User: The target is a DinB-like domain-containing protein from a Chloroflexota bacterium, and the binder is a 93-residue minibinder.

Target sequence: MSLQSTYDEQVSAMATMLAQQVGSLDDATLAKRPGPALNPIGFIQWHILRIWDLDLNLLIKGGAPETDAWHRGGYGDEIGYEPIGIGPGGTGLGFGYTDAEVDAVPYRADVLSRYQQQLVDETKSYLAGATNEDLQRAFELRGEPTSVAGRLQHVVAHSWNHIGEIRLTKGLLGYPDPTTPPRS
Starting binder sequence: MFDYEKWENAKNKEELAELIEEVIKTAKEINEELEGSKSTNERFIAAMAKGLAKQLTKHLEKVRNSSEEELEKLIEEVLRSLYGFEFMLLKGF

Every structure and every verdict on binding here is computed, not measured at the bench. Take the starting design as the parent. What does F44→M do, in the binder's helix 3?

Advisor: In the parent, F44 rests against the target's L59, L141 and R142. The edit is predicted to be strongly deleterious, so the parent stays. M44 still reaches L59 and picks up P88, but loses L141 and R142. A likely reason is that a flexible, non-aromatic chain replaces the broad ring poorly here.

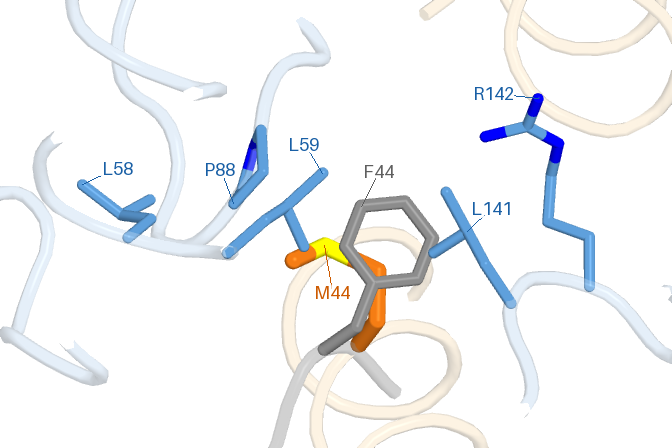
F44→M in close-up, with the old side chain gray, the new one orange and the target's residues, including L59, P88, L141 and R142, blue. These views use one predicted model apiece and draw its polar contacts as dashes; only those that persist from model to model count as bonds in the text.

User: Next, a triple mutant of the same parent: M48→I in helix 3, with F87→I and K91→E in helix 4.

Advisor: M48 sits against the target's G87 and P88, F87 against its F95, and K91 only grazes R142. Together the edits are expected to hurt, and the parent is kept. I48 and I87 hold the same contacts as before, and E91 gains a hydrogen bond from its backbone to R142. Elsewhere, the binder's R80 loses its polar links to G96 and E101. None of this clearly explains the drop, and the three edits can't be separated.

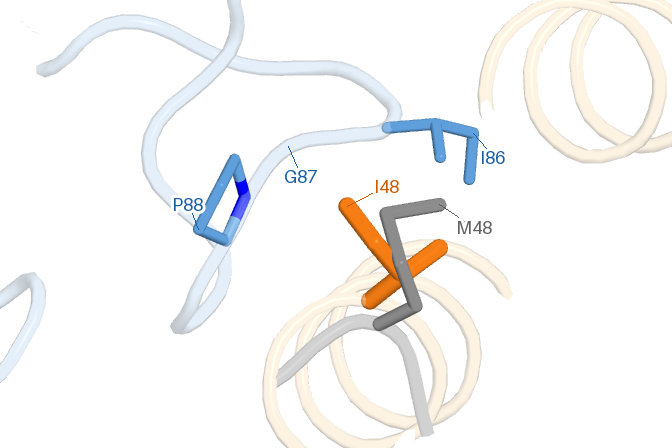
M48→I beside the target's I86, G87 and P88.

User: And M48→Y alone?

Advisor: The old methionine touches G87 and P88 in a target loop. The modelled interface deteriorates with tyrosine, so M48 stays. Y48 keeps both contacts and adds I86, so the contacts don't account for the loss. More surface touched is not automatically better predicted binding.

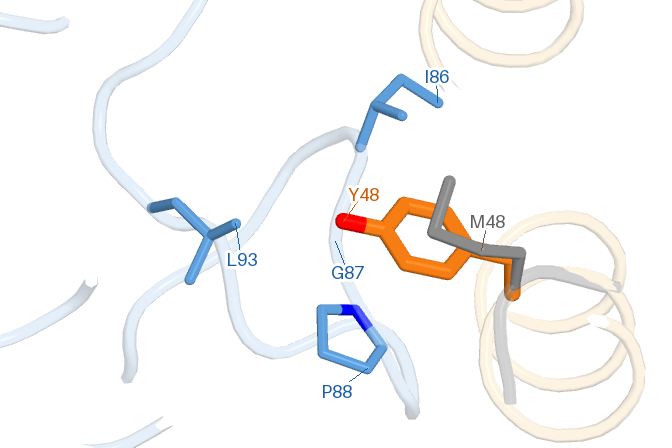
M48→Y beside the target's I86, G87, P88 and L93.

User: What about L89→Y, in helix 4?

Advisor: L89 makes only slight contact with the target's R142. This mutant is less likely to bind, by the model, and is not carried forward. Y89 gains a backbone hydrogen bond to R142, and the binder's N41 gains a side-chain one to the backbone of G143. Against that, T40 loses L59, and R80 gives up its hydrogen bond to G96 and its salt bridge with E101. The picture is mixed and doesn't single out a cause.

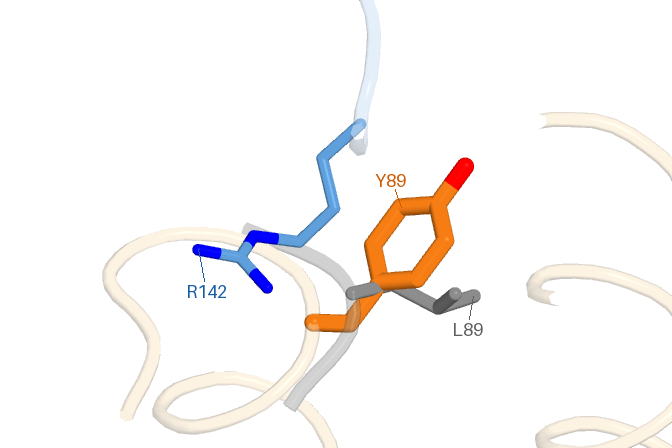
L89→Y beside the target's R142.

User: Now T40→V, F44→D and L89→E together.

Advisor: T40 contacts the target's L59 and F139, F44 covers L59, L141 and R142, and L89 skims R142. Predicted binding is greatly reduced, and the parent is unchanged. The model no longer places this mutant reliably on the target, so there are no new contacts to read. A negative charge in place of F44, next to the greasy L59 and L141, is a plausible contributor, but the three edits are not isolated.

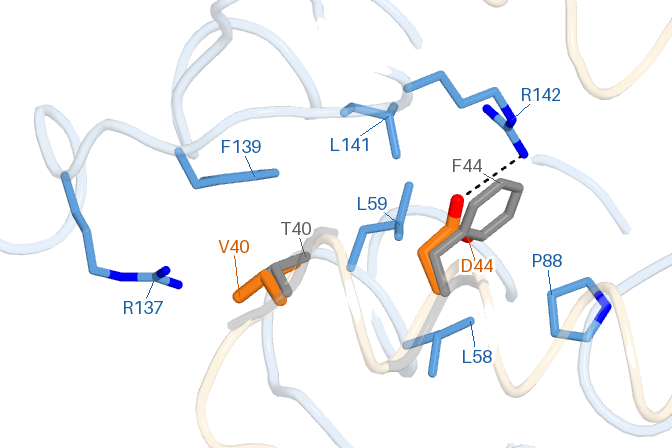
F44→D and T40→V, with target residues including L59, F139, L141 and R142.

User: F87→R, in helix 4?

Advisor: F87 lies against the target's F95. The edit is predicted to be neutral, and the parent keeps its phenylalanine. R87 still touches F95, perhaps because arginine's long carbon chain can stand in for some of the ring's greasy surface. Nearby, M88 gains I86 while K54 loses its van der Waals contact with G89.

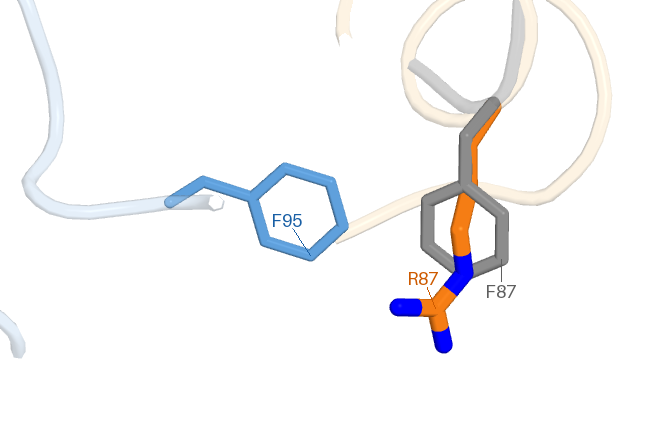
F87→R beside the target's F95.

User: Back to position 44, with F44→I this time.

Advisor: The parent's ring covers L59, L141 and R142. With isoleucine, the modelled interface deteriorates badly, and F44 remains. I44 holds L59 and L141 but loses R142, T40 loses L59, and R80 loses its links to G96 and E101. As with methionine, a greasy side chain without a ring seems not to be enough.

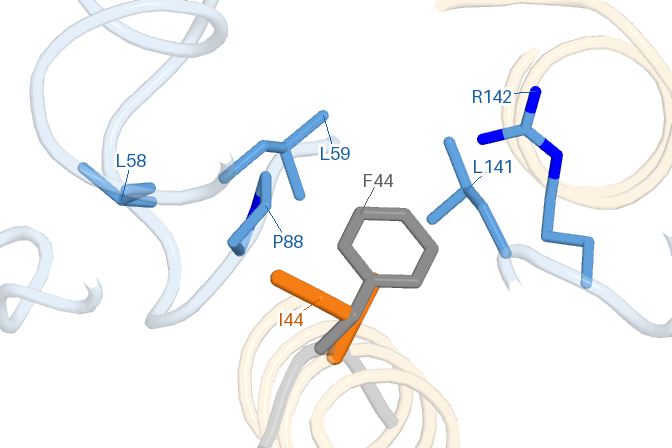
F44→I, with target residues including L58, L59, L141 and R142.

User: Then N41→Y, A47→I and M48→F, all in helix 3.

Advisor: N41 touches the target's E140 and L141 and hydrogen-bonds to the backbone of R142. A47 meets P88 and shares a backbone-to-backbone hydrogen bond with G89, while M48 contacts G87 and P88. The combination is expected to hurt severely, so none of it is kept. No dependable bound arrangement is predicted. Three larger side chains may simply crowd this face, though which one matters most is unknown.

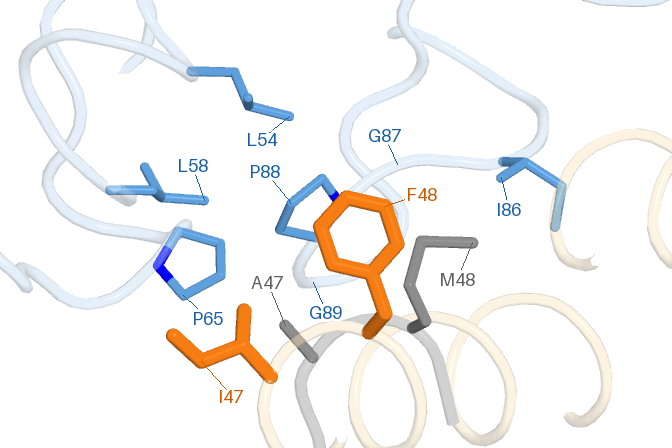
A47→I and M48→F, with target residues including P65, G87, P88 and G89.

User: K50→Q, also in helix 3?

Advisor: K50 forms a salt bridge with the target's E66 and touches G89. Predicted binding is essentially unchanged, and the parent stays as it is. Q50 keeps G89 but, being uncharged, can't keep the salt bridge. That charge pair therefore seems to add little in the model.

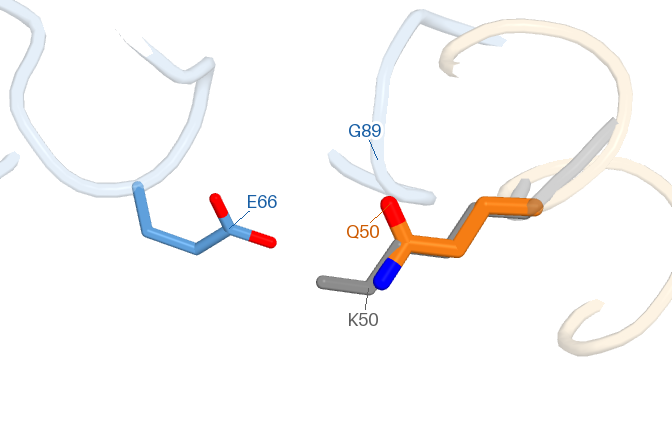
K50→Q beside the target's E66 and G89.

User: M88→Y, in helix 4?

Advisor: M88 touches the target's L93 and F95. The mutant is predicted to be deleterious, and methionine stays in the parent. Y88 keeps F95 but not L93. Meanwhile K54 loses all its contact with G89, including a hydrogen bond to the backbone, and R80 loses its hydrogen bond to G96. Those lost polar links may be part of the cost.

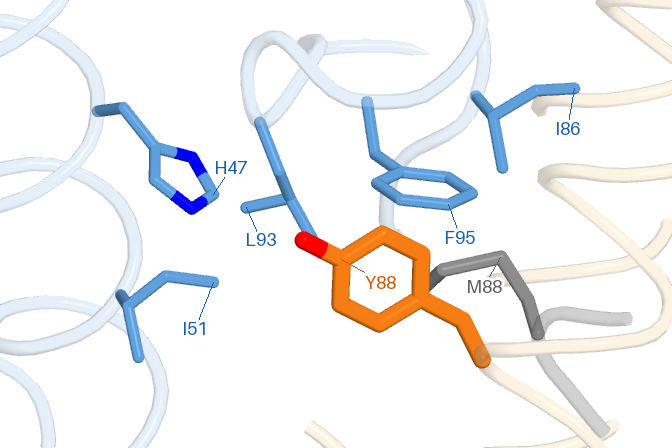
M88→Y, with target residues including I51, I86, L93 and F95.

User: F44→Q, K91→R and F93→Y together?

Advisor: F44 covers L59, L141 and R142, K91 grazes R142, and F93, in the binder's C-terminal loop, contacts I51, L54 and H154. This mutant is far less likely to bind, by the model, and the parent holds. Q44 makes only faint contacts, R91 is little different from K91, and Y93 trades L54 for F95. T40 loses both L59 and F139. A polar glutamine probably suits the greasy patch under position 44 poorly, but the edits came as a set.

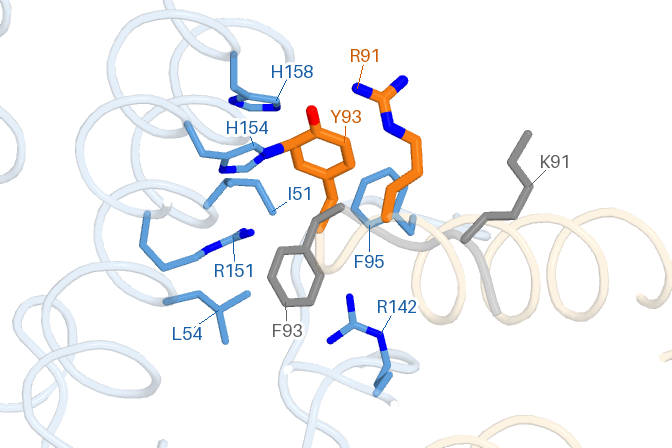
F93→Y and K91→R, with target residues including I51, L54, F95, R142 and H154.

User: And A47→K, K54→E and G84→S?

Advisor: A47 meets P88 and G89, K54 hydrogen-bonds to the backbone of G89 and also touches it, and G84, in helix 4, just brushes I86. The set is predicted to be strongly deleterious and is dropped. The model gives no trustworthy placement on the target. A long, charged lysine in place of the small A47 is one possible problem, and reversing the charge at K54 is another.

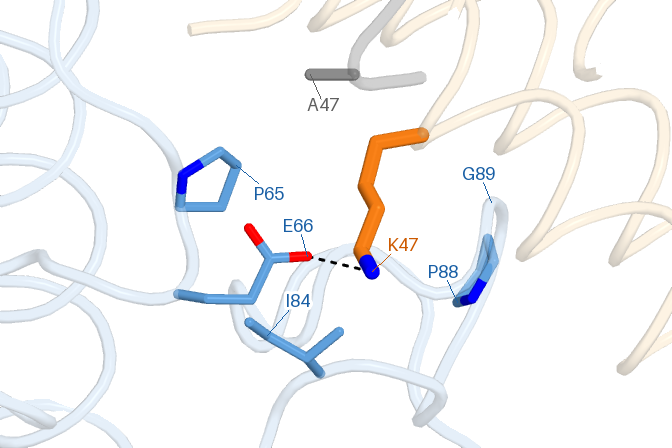
A47→K, with the target's P65, E66, I84, P88 and G89.

User: F93→D, on its own?

Advisor: F93 sits against the target's I51, L54 and H154. The aspartate mutant comes out about level with the parent, which is kept. D93 hydrogen-bonds to H47 and H158, touches F95, and makes a backbone hydrogen bond to H154. Polar contacts with the histidines may make up for the lost greasy ones.

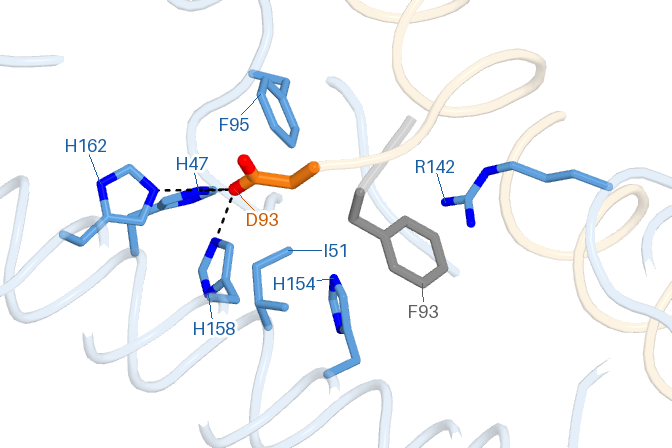
F93→D, with target residues including H47, I51, F95, H154 and H158.

User: L89→Q?

Advisor: L89 has only a marginal contact with R142. The swap is expected to hurt, so leucine stays. Q89 is just as marginal, while K54 loses its van der Waals contact with G89 and R80 exchanges its polar links for simple contact with G96. The contacts at position 89 itself don't explain the result.

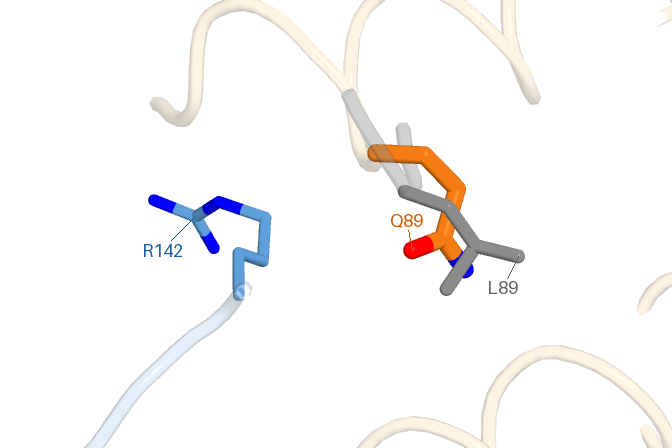
L89→Q beside the target's R142.

User: R43→T, M88→W and F93→Y in one mutant?

Advisor: R43, in helix 3, barely meets the target's G62. M88 touches L93 and F95, and F93 touches I51, L54 and H154. Predicted binding is greatly reduced, and the parent is retained. Yet W88 adds L54 and a backbone hydrogen bond to R142, and Y93 adds hydrogen bonds to D55 and R151. T43 has no lasting contact, and R80 loses E101. On paper the contacts grow, so they don't explain the fall.

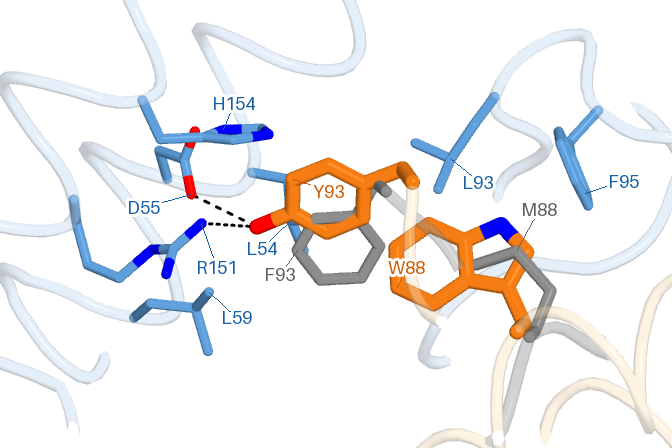
F93→Y and M88→W, with target residues including L54, D55, F95, R151 and H154.

User: G84→T, in helix 4?

Advisor: G84 has no side chain and only brushes the target's I86. The edit is predicted to be beneficial, and this mutant becomes the new parent. T84 now touches I86, F95 and G96, and M88 gains I86, although R80 loses its salt bridge with E101. The likely gain is a small side chain filling space that glycine leaves open.

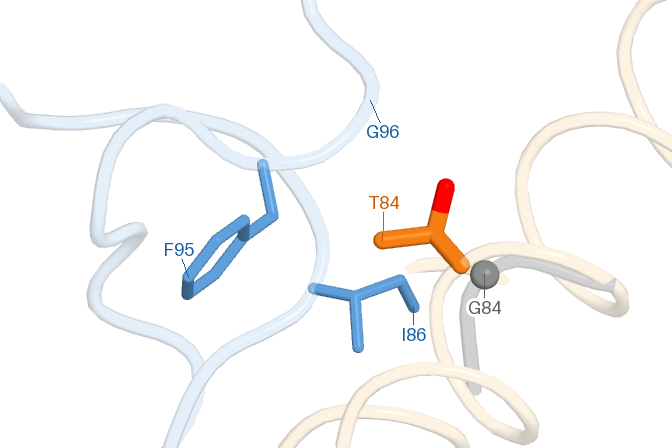
G84→T beside the target's I86, F95 and G96.

User: With T84 in the parent, what about T40→W, F44→Y and K54→R?

Advisor: T40 contacts L59 and F139, F44 contacts L59, L141 and R142, and K54 hydrogen-bonds to the backbone of G89. The modelled interface deteriorates sharply, and the T84 parent stands. W40 loses F139, and N41 loses L141. Y44 keeps its neighbors and adds a hydrogen bond to R142, while R54 keeps its bond to G89 and reaches G90. The bulk of tryptophan may disturb the fit, but no single edit can be blamed.

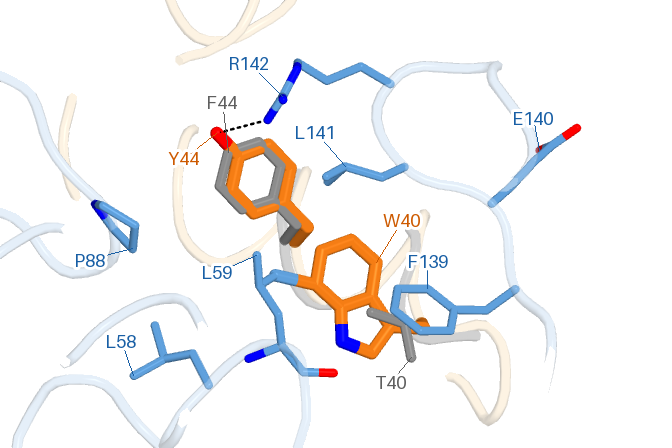
F44→Y and T40→W, with target residues including L59, F139, L141 and R142.

User: On that same parent, Q55→E in helix 3, with M88→I and K91→Q in helix 4?

Advisor: Q55 touches the target's G85 and I86, M88 touches I86, L93 and F95, and K91 grazes R142. Predicted binding is improved, and all three edits are carried forward. E55 keeps its contacts, I88 keeps I86 and F95 but releases L93, and Q91 has no lasting contact. A47 also gains P65. The contacts barely change, so the source of the gain, and each edit's share in it, stays open.

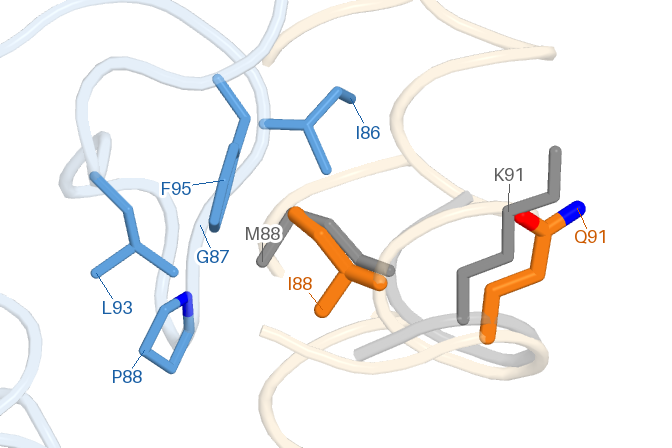
M88→I and K91→Q, with the target's I86, G87, P88, L93 and F95.

User: Which design is the overall best, then?

Advisor: It is this last mutant, carrying Q55→E, G84→T, M88→I and K91→Q. The model predicts a large improvement over the starting design and a confident interface.

Final binder sequence: MFDYEKWENAKNKEELAELIEEVIKTAKEINEELEGSKSTNERFIAAMAKGLAKELTKHLEKVRNSSEEELEKLIEEVLRSLYTFEFILLQGF

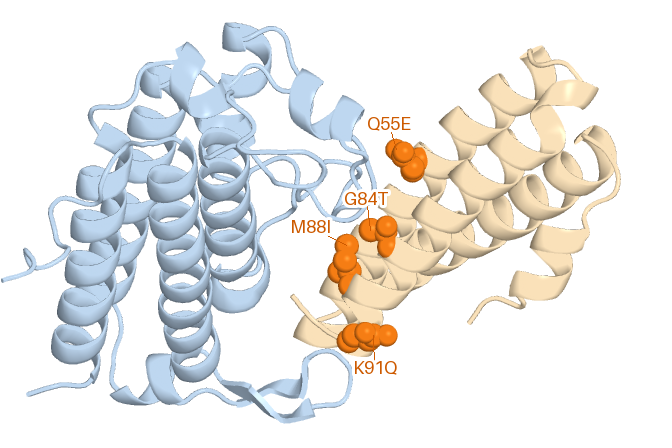
The whole final complex, with the target pale blue, the binder pale orange and the side chains that differ from the start shown as orange spheres.

User: So what does this target want from a binder?

Advisor: Above all, the predictions favor phenylalanine at position 44, over the target's L59, L141 and R142. Methionine and isoleucine each cost a great deal there on their own, and the sets containing aspartate, glutamine or tyrosine also fell far.

Around it, helix 3 offers modest side chains: T40 toward L59 and F139, N41 bonding to the backbone of R142, and a small A47 close to P88 and G89. Bulky or charged replacements at these positions appear only in sets that did badly, so caution there is reasonable but unproven. M48 suits G87 and P88 better than tyrosine does, and K54 supplies a hydrogen bond to the backbone of G89.

On helix 4, the predictions favor a small side chain such as threonine at 84, against I86, F95 and G96. Position 88 wants a greasy side chain facing I86 and F95: tyrosine hurts, while isoleucine is in the best design, though its own share is untested. Leucine is best left at 89, despite its slight contact.

Some positions are forgiving. Arginine at 87, glutamine at 50 and aspartate at 93 each change little.

The main things to avoid are losing the ring at 44 and judging an edit by its contact count: several mutants gain contacts and are still predicted to bind less well.